Side-chain substitutions in a minibinder against a contractile injection system tube protein

The target was the contractile injection system tube protein N-terminal domain-containing protein from a Planctomycetota bacterium.

Target sequence, which may be one domain of the protein: MQENLNELVKAELTHLDTLETVTVDWNPNKYTVSKRRQLTAAGMRGASPAPCEEHFSTQLFLDSTRRAPQERNLRELAQKLEGWMDADSAAGLPPRIVFLWGPFRFAGYIEQLDEEWVRFDPDGTPVRGFIQLQMRG

Starting 74-residue minibinder: MIFRVKGLKNEKLLVEIESDDGIETVEIDLKDYIDEAARNFKELLIKVLSKKFPGYKYRLLKYTGGMFEFEATN

Folding the sequences together gives this model.
Amino acid sequence: MQENLNELVKAELTHLDTLETVTVDWNPNKYTVSKRRQLTAAGMRGASPAPCEEHFSTQLFLDSTRRAPQERNLRELAQKLEGWMDADSAAGLPPRIVFLWGPFRFAGYIEQLDEEWVRFDPDGTPVRGFIQLQMRG
Amino acid sequence: MIFRVKGLKNEKLLVEIESDDGIETVEIDLKDYIDEAARNFKELLIKVLSKKFPGYKYRLLKYTGGMFEFEATN
Repeated sequence: MQENLNELVKAELTHLDTLETVTVDWNPNKYTVSKRRQLTAAGMRGASPAPCEEHFSTQLFLDSTRRAPQERNLRELAQKLEGWMDADSAAGLPPRIVFLWGPFRFAGYIEQLDEEWVRFDPDGTPVRGFIQLQMRG
Repeated sequence: MIFRVKGLKNEKLLVEIESDDGIETVEIDLKDYIDEAARNFKELLIKVLSKKFPGYKYRLLKYTGGMFEFEATN
């Protein structure tokens, strides 16, 4: 099962209910994992500490300039990710998403997407840009 | 054998297993495996299948819109 060890492993986002997967065009140059524990009166009296809150952020770089024409409009990809933020159940919870990149994984909810488009086809279609991704564990 | 993996709500996997004897369907809870280390989601699914159905080598044949199709050989 071991393949070419020099092959580039690309970061992916996968919707854990549908298994739809979005792969970045360029790997991030950094990501941030934050852990925070807030003490409560119950946790201070108990034997075990309160659970940690985990957050993950990174920048997704997208470049569709070499994709087939029907896949060039990066706003469509961004709208798909925006849709992944929406609750689709009576409980009001959005789906869990997993970010996978090599040995690293972070599963949680998308909290924020900030889109910046920097290159456009002549008809105004965005074909290069960034999405700032923030997720909560 | 052919294993077709699709997603269901609440992080369940629907696995269709096609063999010479026919088609069998199994439901697996993905939450039990999400903490496994994997390079990408395909490899995570292979780990899930290997643990639930040991004794096979799995190779991805096709991915289409959230459906993963694997060949299982022994």

All structures and changes in binding described here came from computation, not from measurement.

1. The first variant was K9Y+Y58L. Binder Lys9, in strand 1, grazed target Asp17 and Asp88, while Tyr58, in strand 4, had no consistent contact. Predicted affinity fell sharply relative to the starting design, which was retained. The variant could not be placed reliably on the target, and the sparse original contacts did not explain why.

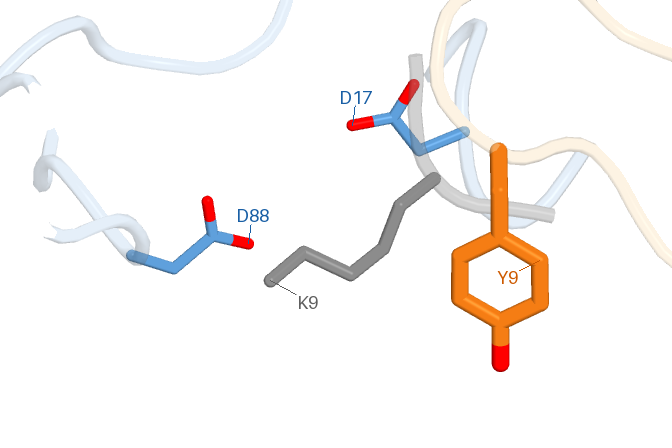
K9Y overlaid on the earlier pose near target Asp17 and Asp88, with the old side chain gray, the new one orange and target residues blue. In every panel, a dashed line is a polar contact in that particular model; the text follows the consensus of the predictions, so the two can differ.

2. K42S shortened a lysine in binder helix 1 that made no lasting contact with the target. The substitution was predicted to be severely damaging. No dependable binding mode emerged, so the lysine may have mattered indirectly, perhaps by favoring the helix more than serine does.

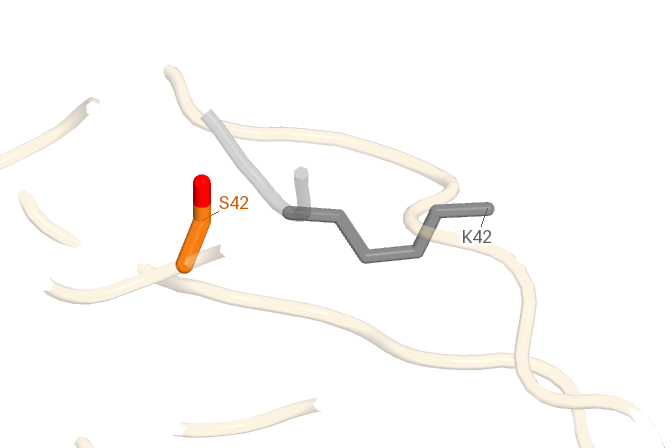
K42S overlaid on the earlier pose, with no target residue near enough to draw.

3. F41Q+Y58F changed the noncontacting Tyr58 along with Phe41 in helix 1. Phe41 lay against target Thr14, Leu16, Leu19, Val98 and Leu100, and its backbone hydrogen-bonded to target Glu12. The pair was predicted to destabilize the complex greatly, leaving its geometry uncertain. Polar glutamine probably suited this largely nonpolar patch poorly, although its effect was not isolated.

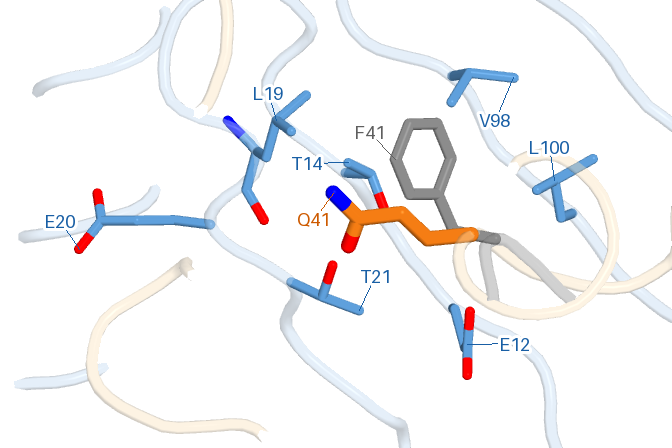
F41Q on the earlier pose, among target Glu12, Thr14, Leu19, Val98 and Leu100.

4. In A38L+F68M, the binder residues replaced were loop residue Ala38, which brushed target Leu100 and Gly102, and Phe68 in strand 5, which rested on target Leu19. The variant underperformed badly in silico and had no well-defined position on the target. Crowding by leucine or loss of the aromatic ring could have been responsible.

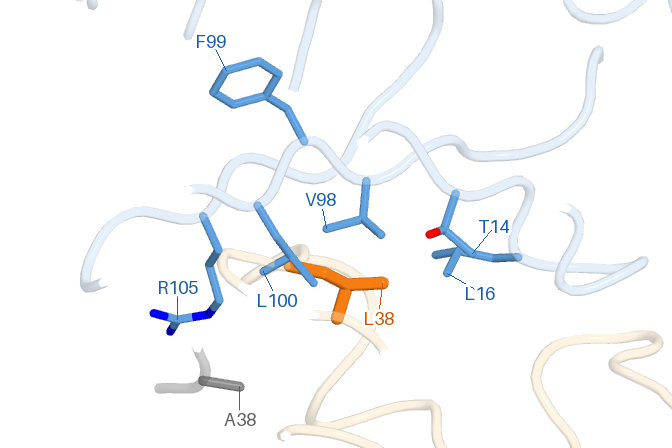
A38L on the earlier pose, near target Leu16, Val98, Leu100 and Arg105.

5. F68R alone exchanged the ring lying on target Leu19 for a long, charged side chain. Predicted affinity decreased steeply, and no reliable complex was modelled. In the starting design, arginine apparently could not make up for the lost nonpolar contact.

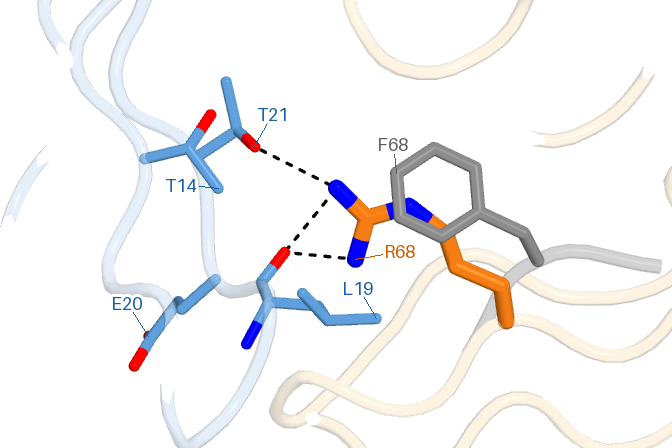
F68R beside target Thr14, Leu19, Glu20 and Thr21.

6. Y63L replaced a tyrosine in binder strand 4 that hydrogen-bonded to the backbone of target Thr21. It was predicted to be highly damaging, and the binder's placement became uncertain. Leucine is shorter and lacks a hydroxyl, which suggested that this site needed tyrosine's reach or its hydrogen bond.

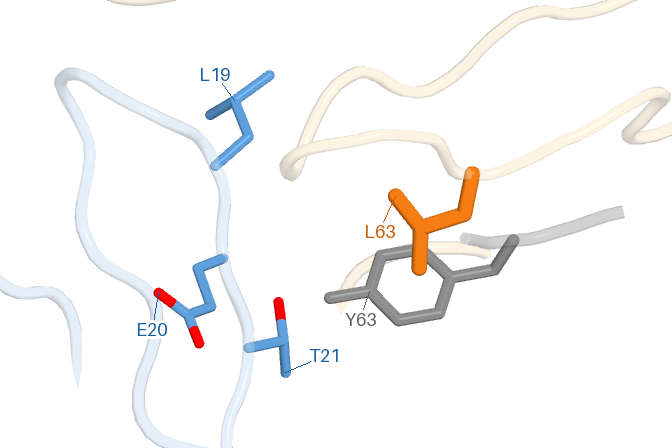
Y63L beside target Leu19, Glu20 and Thr21.

7. G7F+A38S enlarged two small binder residues. Gly7, in strand 1, skimmed target Asp17, Thr18 and Leu19, and Ala38 lay just within reach of target Leu100 and Gly102. Predicted affinity fell far below that of the starting design, with no clear docking arrangement. There may have been no room for a ring at position 7, but serine could also have contributed.

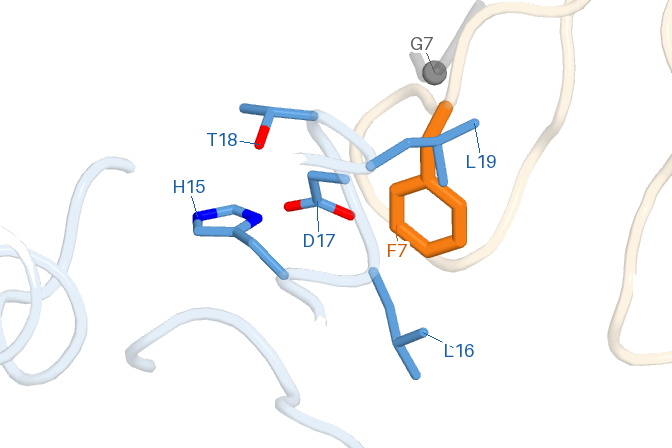
G7F on the earlier pose, alongside target His15 through Leu19.

8. A37P altered a binder loop residue in marginal contact with target Arg105. Predicted affinity increased, and the variant became the best design so far. Proline touched Arg105 just as lightly, while binder Phe41 lost its contact with target Val98. With no new contact to explain the gain, a plausible reason was that proline restricted the loop to a shape suited to binding.

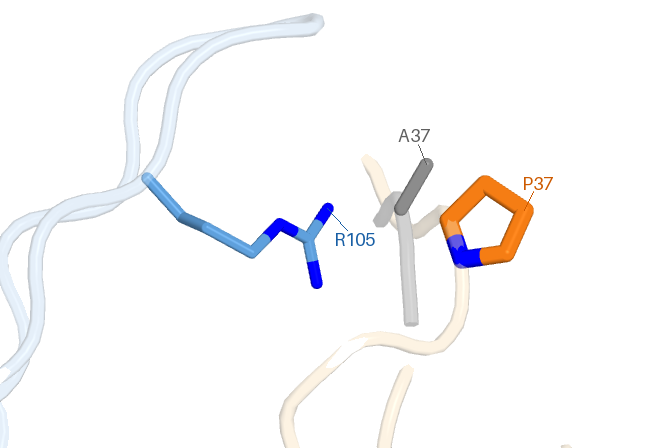
A37P next to target Arg105.

9. With A37P carried forward, G7I+F41H was tested. Binder Gly7 lightly touched target Asp17 through Leu19, and Phe41 covered target Thr14, Leu16, Leu19 and Leu100 while bonding through its backbone to Glu12. The variant greatly underperformed the best design so far in silico and could not be positioned with confidence. Either branched bulk at position 7 or a more polar ring among the leucines might account for this.

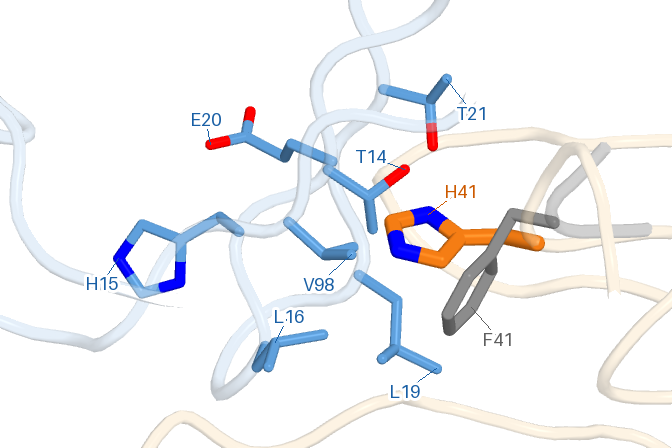
F41H on the earlier pose, near target Thr14, Leu16, Leu19 and Val98.

10. K6I+E11Y removed two binder charges. Lys6, in strand 1, only brushed target Leu19. Glu11, in strand 2, lay against target Leu16 and Arg96, formed a salt bridge with that arginine and made a backbone hydrogen bond to target Asp17. The substitutions were predicted to destabilize the complex severely, and its arrangement was unresolved. Loss of the salt bridge was a likely cause, though K6I was not tested separately.

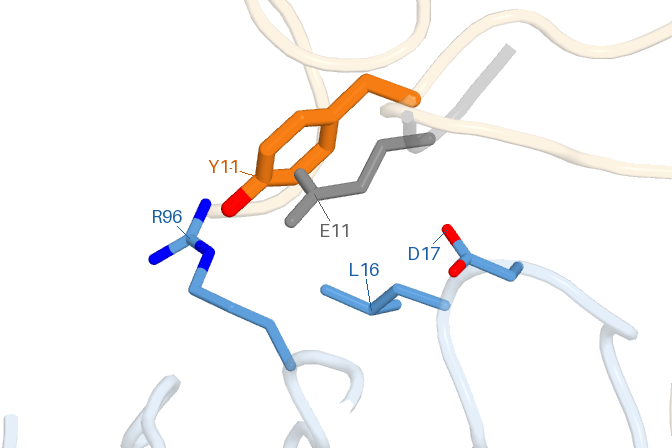
E11Y on the earlier pose, with target Leu16, Asp17 and Arg96.

11. F41Y added a single hydroxyl to the ring seated on target Thr14, Leu16, Leu19 and Leu100. Predicted affinity decreased drastically, and no trustworthy binding mode remained. Burying a hydroxyl requires both space and a hydrogen-bond partner, and this patch may have offered neither.

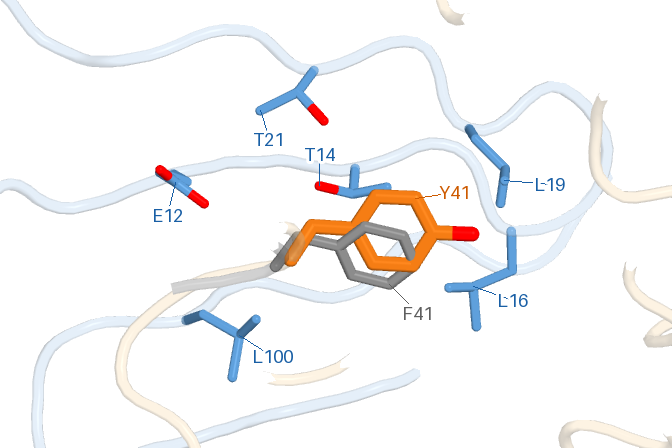
F41Y on the earlier pose, among target Glu12, Thr14, Leu16, Leu19, Thr21 and Leu100.

12. L8N+E36L changed two binder residues that interacted through their main chains. Leu8, in strand 1, hydrogen-bonded to the backbone of target Asp17, and loop residue Glu36 bonded to target Arg105. The pair was predicted to be advantageous and joined A37P in the best design so far. Asn8 and Leu36 kept the same bonds, so the contacts revealed neither the reason nor which substitution helped.

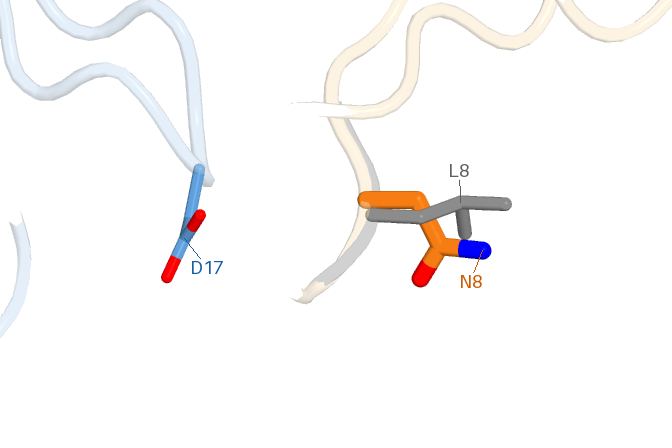
L8N next to target Asp17.

13. Next came N40S+F68R. Binder loop residue Asn40 grazed target Glu12 and Leu100, and Phe68 still rested on target Leu19. Predicted affinity rose, and both substitutions were carried forward. Ser40 kept the same faint contacts, whereas Arg68 hydrogen-bonded to target Thr21 and the backbone of target Leu19. Binder Arg39 lost its backbone bond to target Gly102. The new bonds may have helped, but F68R had been strongly unfavorable in variant 5, so its effect probably depended on N40S or the substitutions already adopted.

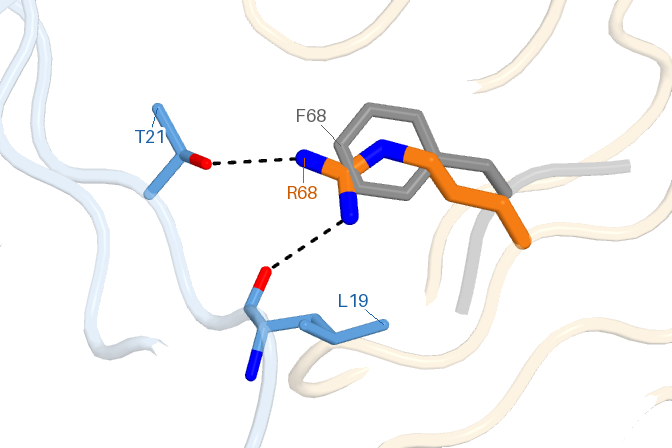
F68R with target Leu19 and Thr21.

14. G7S+I34W replaced the glycine bordering target Asp17 through Leu19 and binder loop residue Ile34, which leaned on target Leu16 and bonded through its backbone to target Arg105. The combination was predicted to be very damaging. Ser7 met target Leu19, while Trp34 kept the backbone bond but left Leu16 for target Val98, Arg105 and Ala107. Binder Asn8 and Glu11 lost their hydrogen bonds to target Asp17, and Glu11 no longer packed against target Arg96. The added bulk may have shifted the binder away from these anchors.

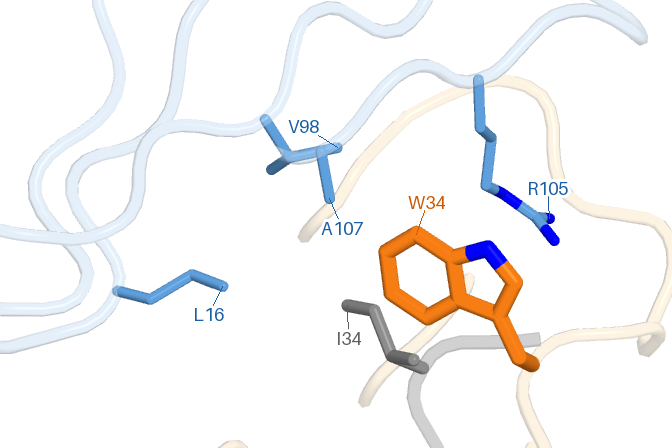
I34W among target Leu16, Val98, Arg105 and Ala107.

15. D35E+L36E placed two glutamates in the binder loop, where Asp35 lightly touched target Arg105 and the Leu36 backbone hydrogen-bonded to it. The pair was predicted to be tolerated, with essentially no change, and was not adopted. Both contacts persisted and no salt bridge appeared, consistent with this stretch holding the arginine mainly through its backbone.

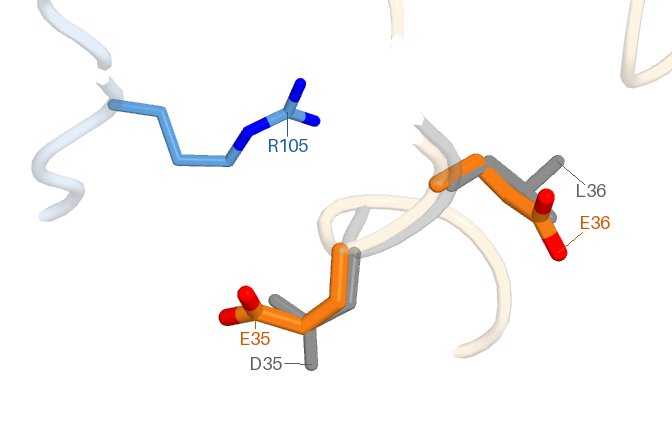
D35E+L36E beside target Arg105.

16. E11Q+L13H modified binder strand 2. Glu11 contacted target Leu16 and Asp17 and paired its charge with target Arg96, while Leu13 lay against target Leu19. Predicted affinity fell steeply, and the modelled complex was too uncertain to assign contacts. Glutamine cannot form a salt bridge and histidine is a more polar partner for leucine, so either substitution could have been at fault.

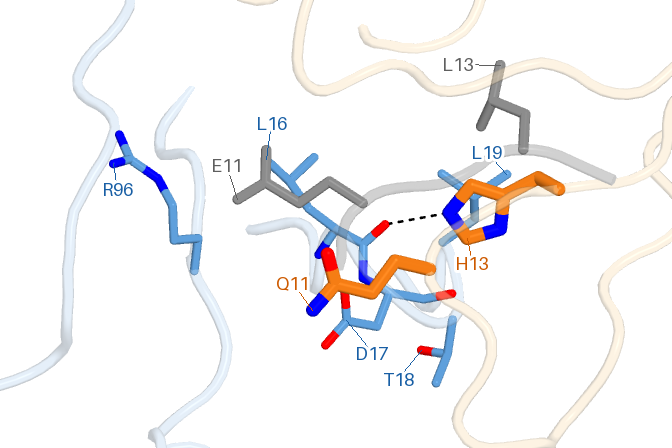
E11Q+L13H with target Leu16 through Leu19 and Arg96.

17. G7Q, on its own, added a side chain where glycine had skirted target Asp17, Thr18 and Leu19. The variant underperformed by a wide margin in silico. Gln7 gained a contact with target Thr18, which did not explain the decline. Since all four variants that replaced Gly7 fared poorly, its small size or backbone freedom was probably important.

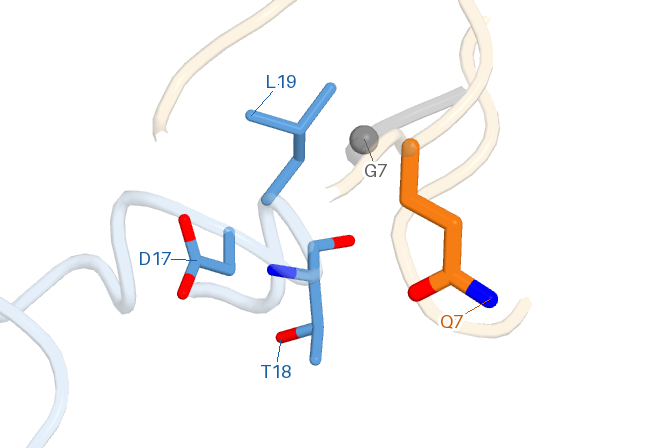
G7Q alongside target Asp17, Thr18 and Leu19.

18. F41R introduced a charge in place of Phe41, which now covered target Thr14, Leu16 and Leu19 and retained its backbone bond to target Glu12. It was predicted to destabilize the complex greatly, and no convincing placement was found. Like glutamine, histidine and tyrosine, arginine presumably brought polar atoms onto a surface better matched by a plain hydrocarbon ring.

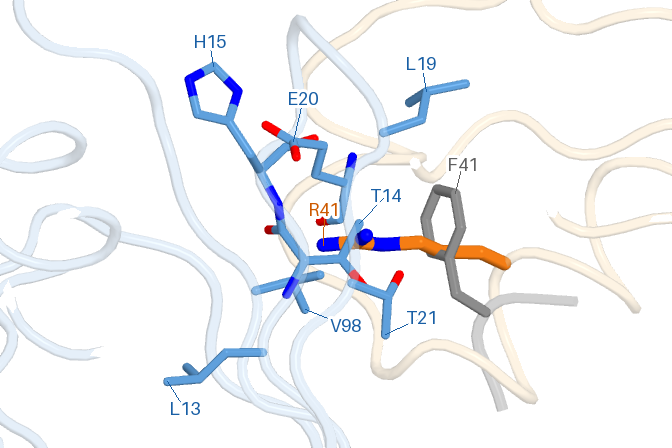
F41R on the earlier pose, near target Thr14, Leu19, Glu20, Thr21 and Val98.

19. S40T added a methyl group to the binder loop serine that brushed target Glu12 and Leu100. Predicted affinity was about unchanged, and serine was retained. Thr40 settled against target Glu12, and binder Arg39 regained its backbone bond to target Gly102, suggesting that these contacts offered little net benefit.

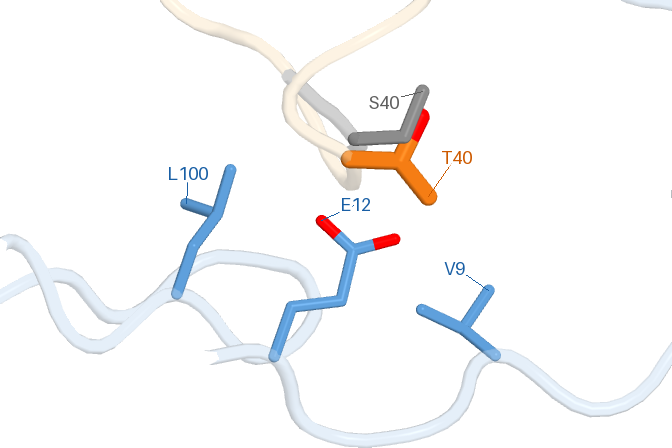
S40T near target Val9, Glu12 and Leu100.

The best design overall was variant 13, which carried L8N+E36L+A37P+N40S+F68R. It far outperformed the starting design in silico, and its interface was modelled with confidence.

Final sequence: MIFRVKGNKNEKLLVEIESDDGIETVEIDLKDYIDLPARSFKELLIKVLSKKFPGYKYRLLKYTGGMREFEATN

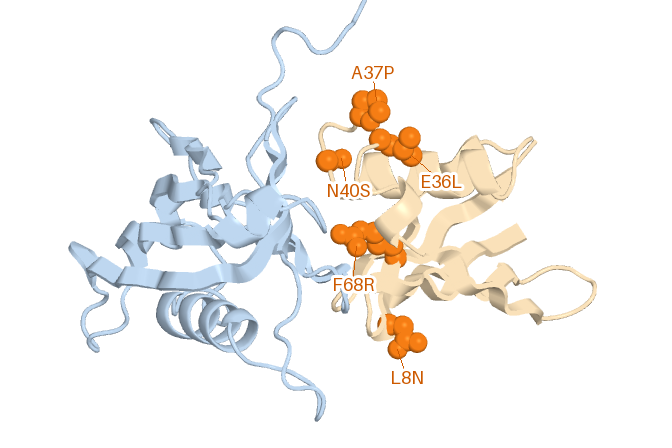
The final complex, with the target pale blue, the binder pale orange and side chains that differ from the start shown as orange spheres.

The predictions favored a binder that covered target Thr14, Leu16 and Leu19 with nonpolar side chains. Binder Phe41 touched all three, supported by Leu13 and Ile34, and even tyrosine was a poor replacement for it. Polar anchors surrounded this patch: acidic Glu11 paired with target Arg96, Tyr63 reached the backbone of target Thr21, and Arg39 formed a salt bridge with target Glu3, although position 39 was never varied. Binder Arg68 added hydrogen bonds to target Leu19 and Thr21, but was favored only in company with the other adopted substitutions.

The binder's main chain carried much of the remaining interface, with positions 8, 10 and 11 bonding to target Asp17 and positions 34, 36 and 38 to target Arg105. Proline was favored at binder position 37, while positions 35, 36 and 40 accepted some variation. The predictions argued against adding a side chain at Gly7, making position 41 more polar, or shortening Lys42 or Tyr63. Less conclusively, because the evidence came from paired substitutions, they also disfavored removing the charge of Glu11, making Leu13 polar, or enlarging Ile34 or Ala38.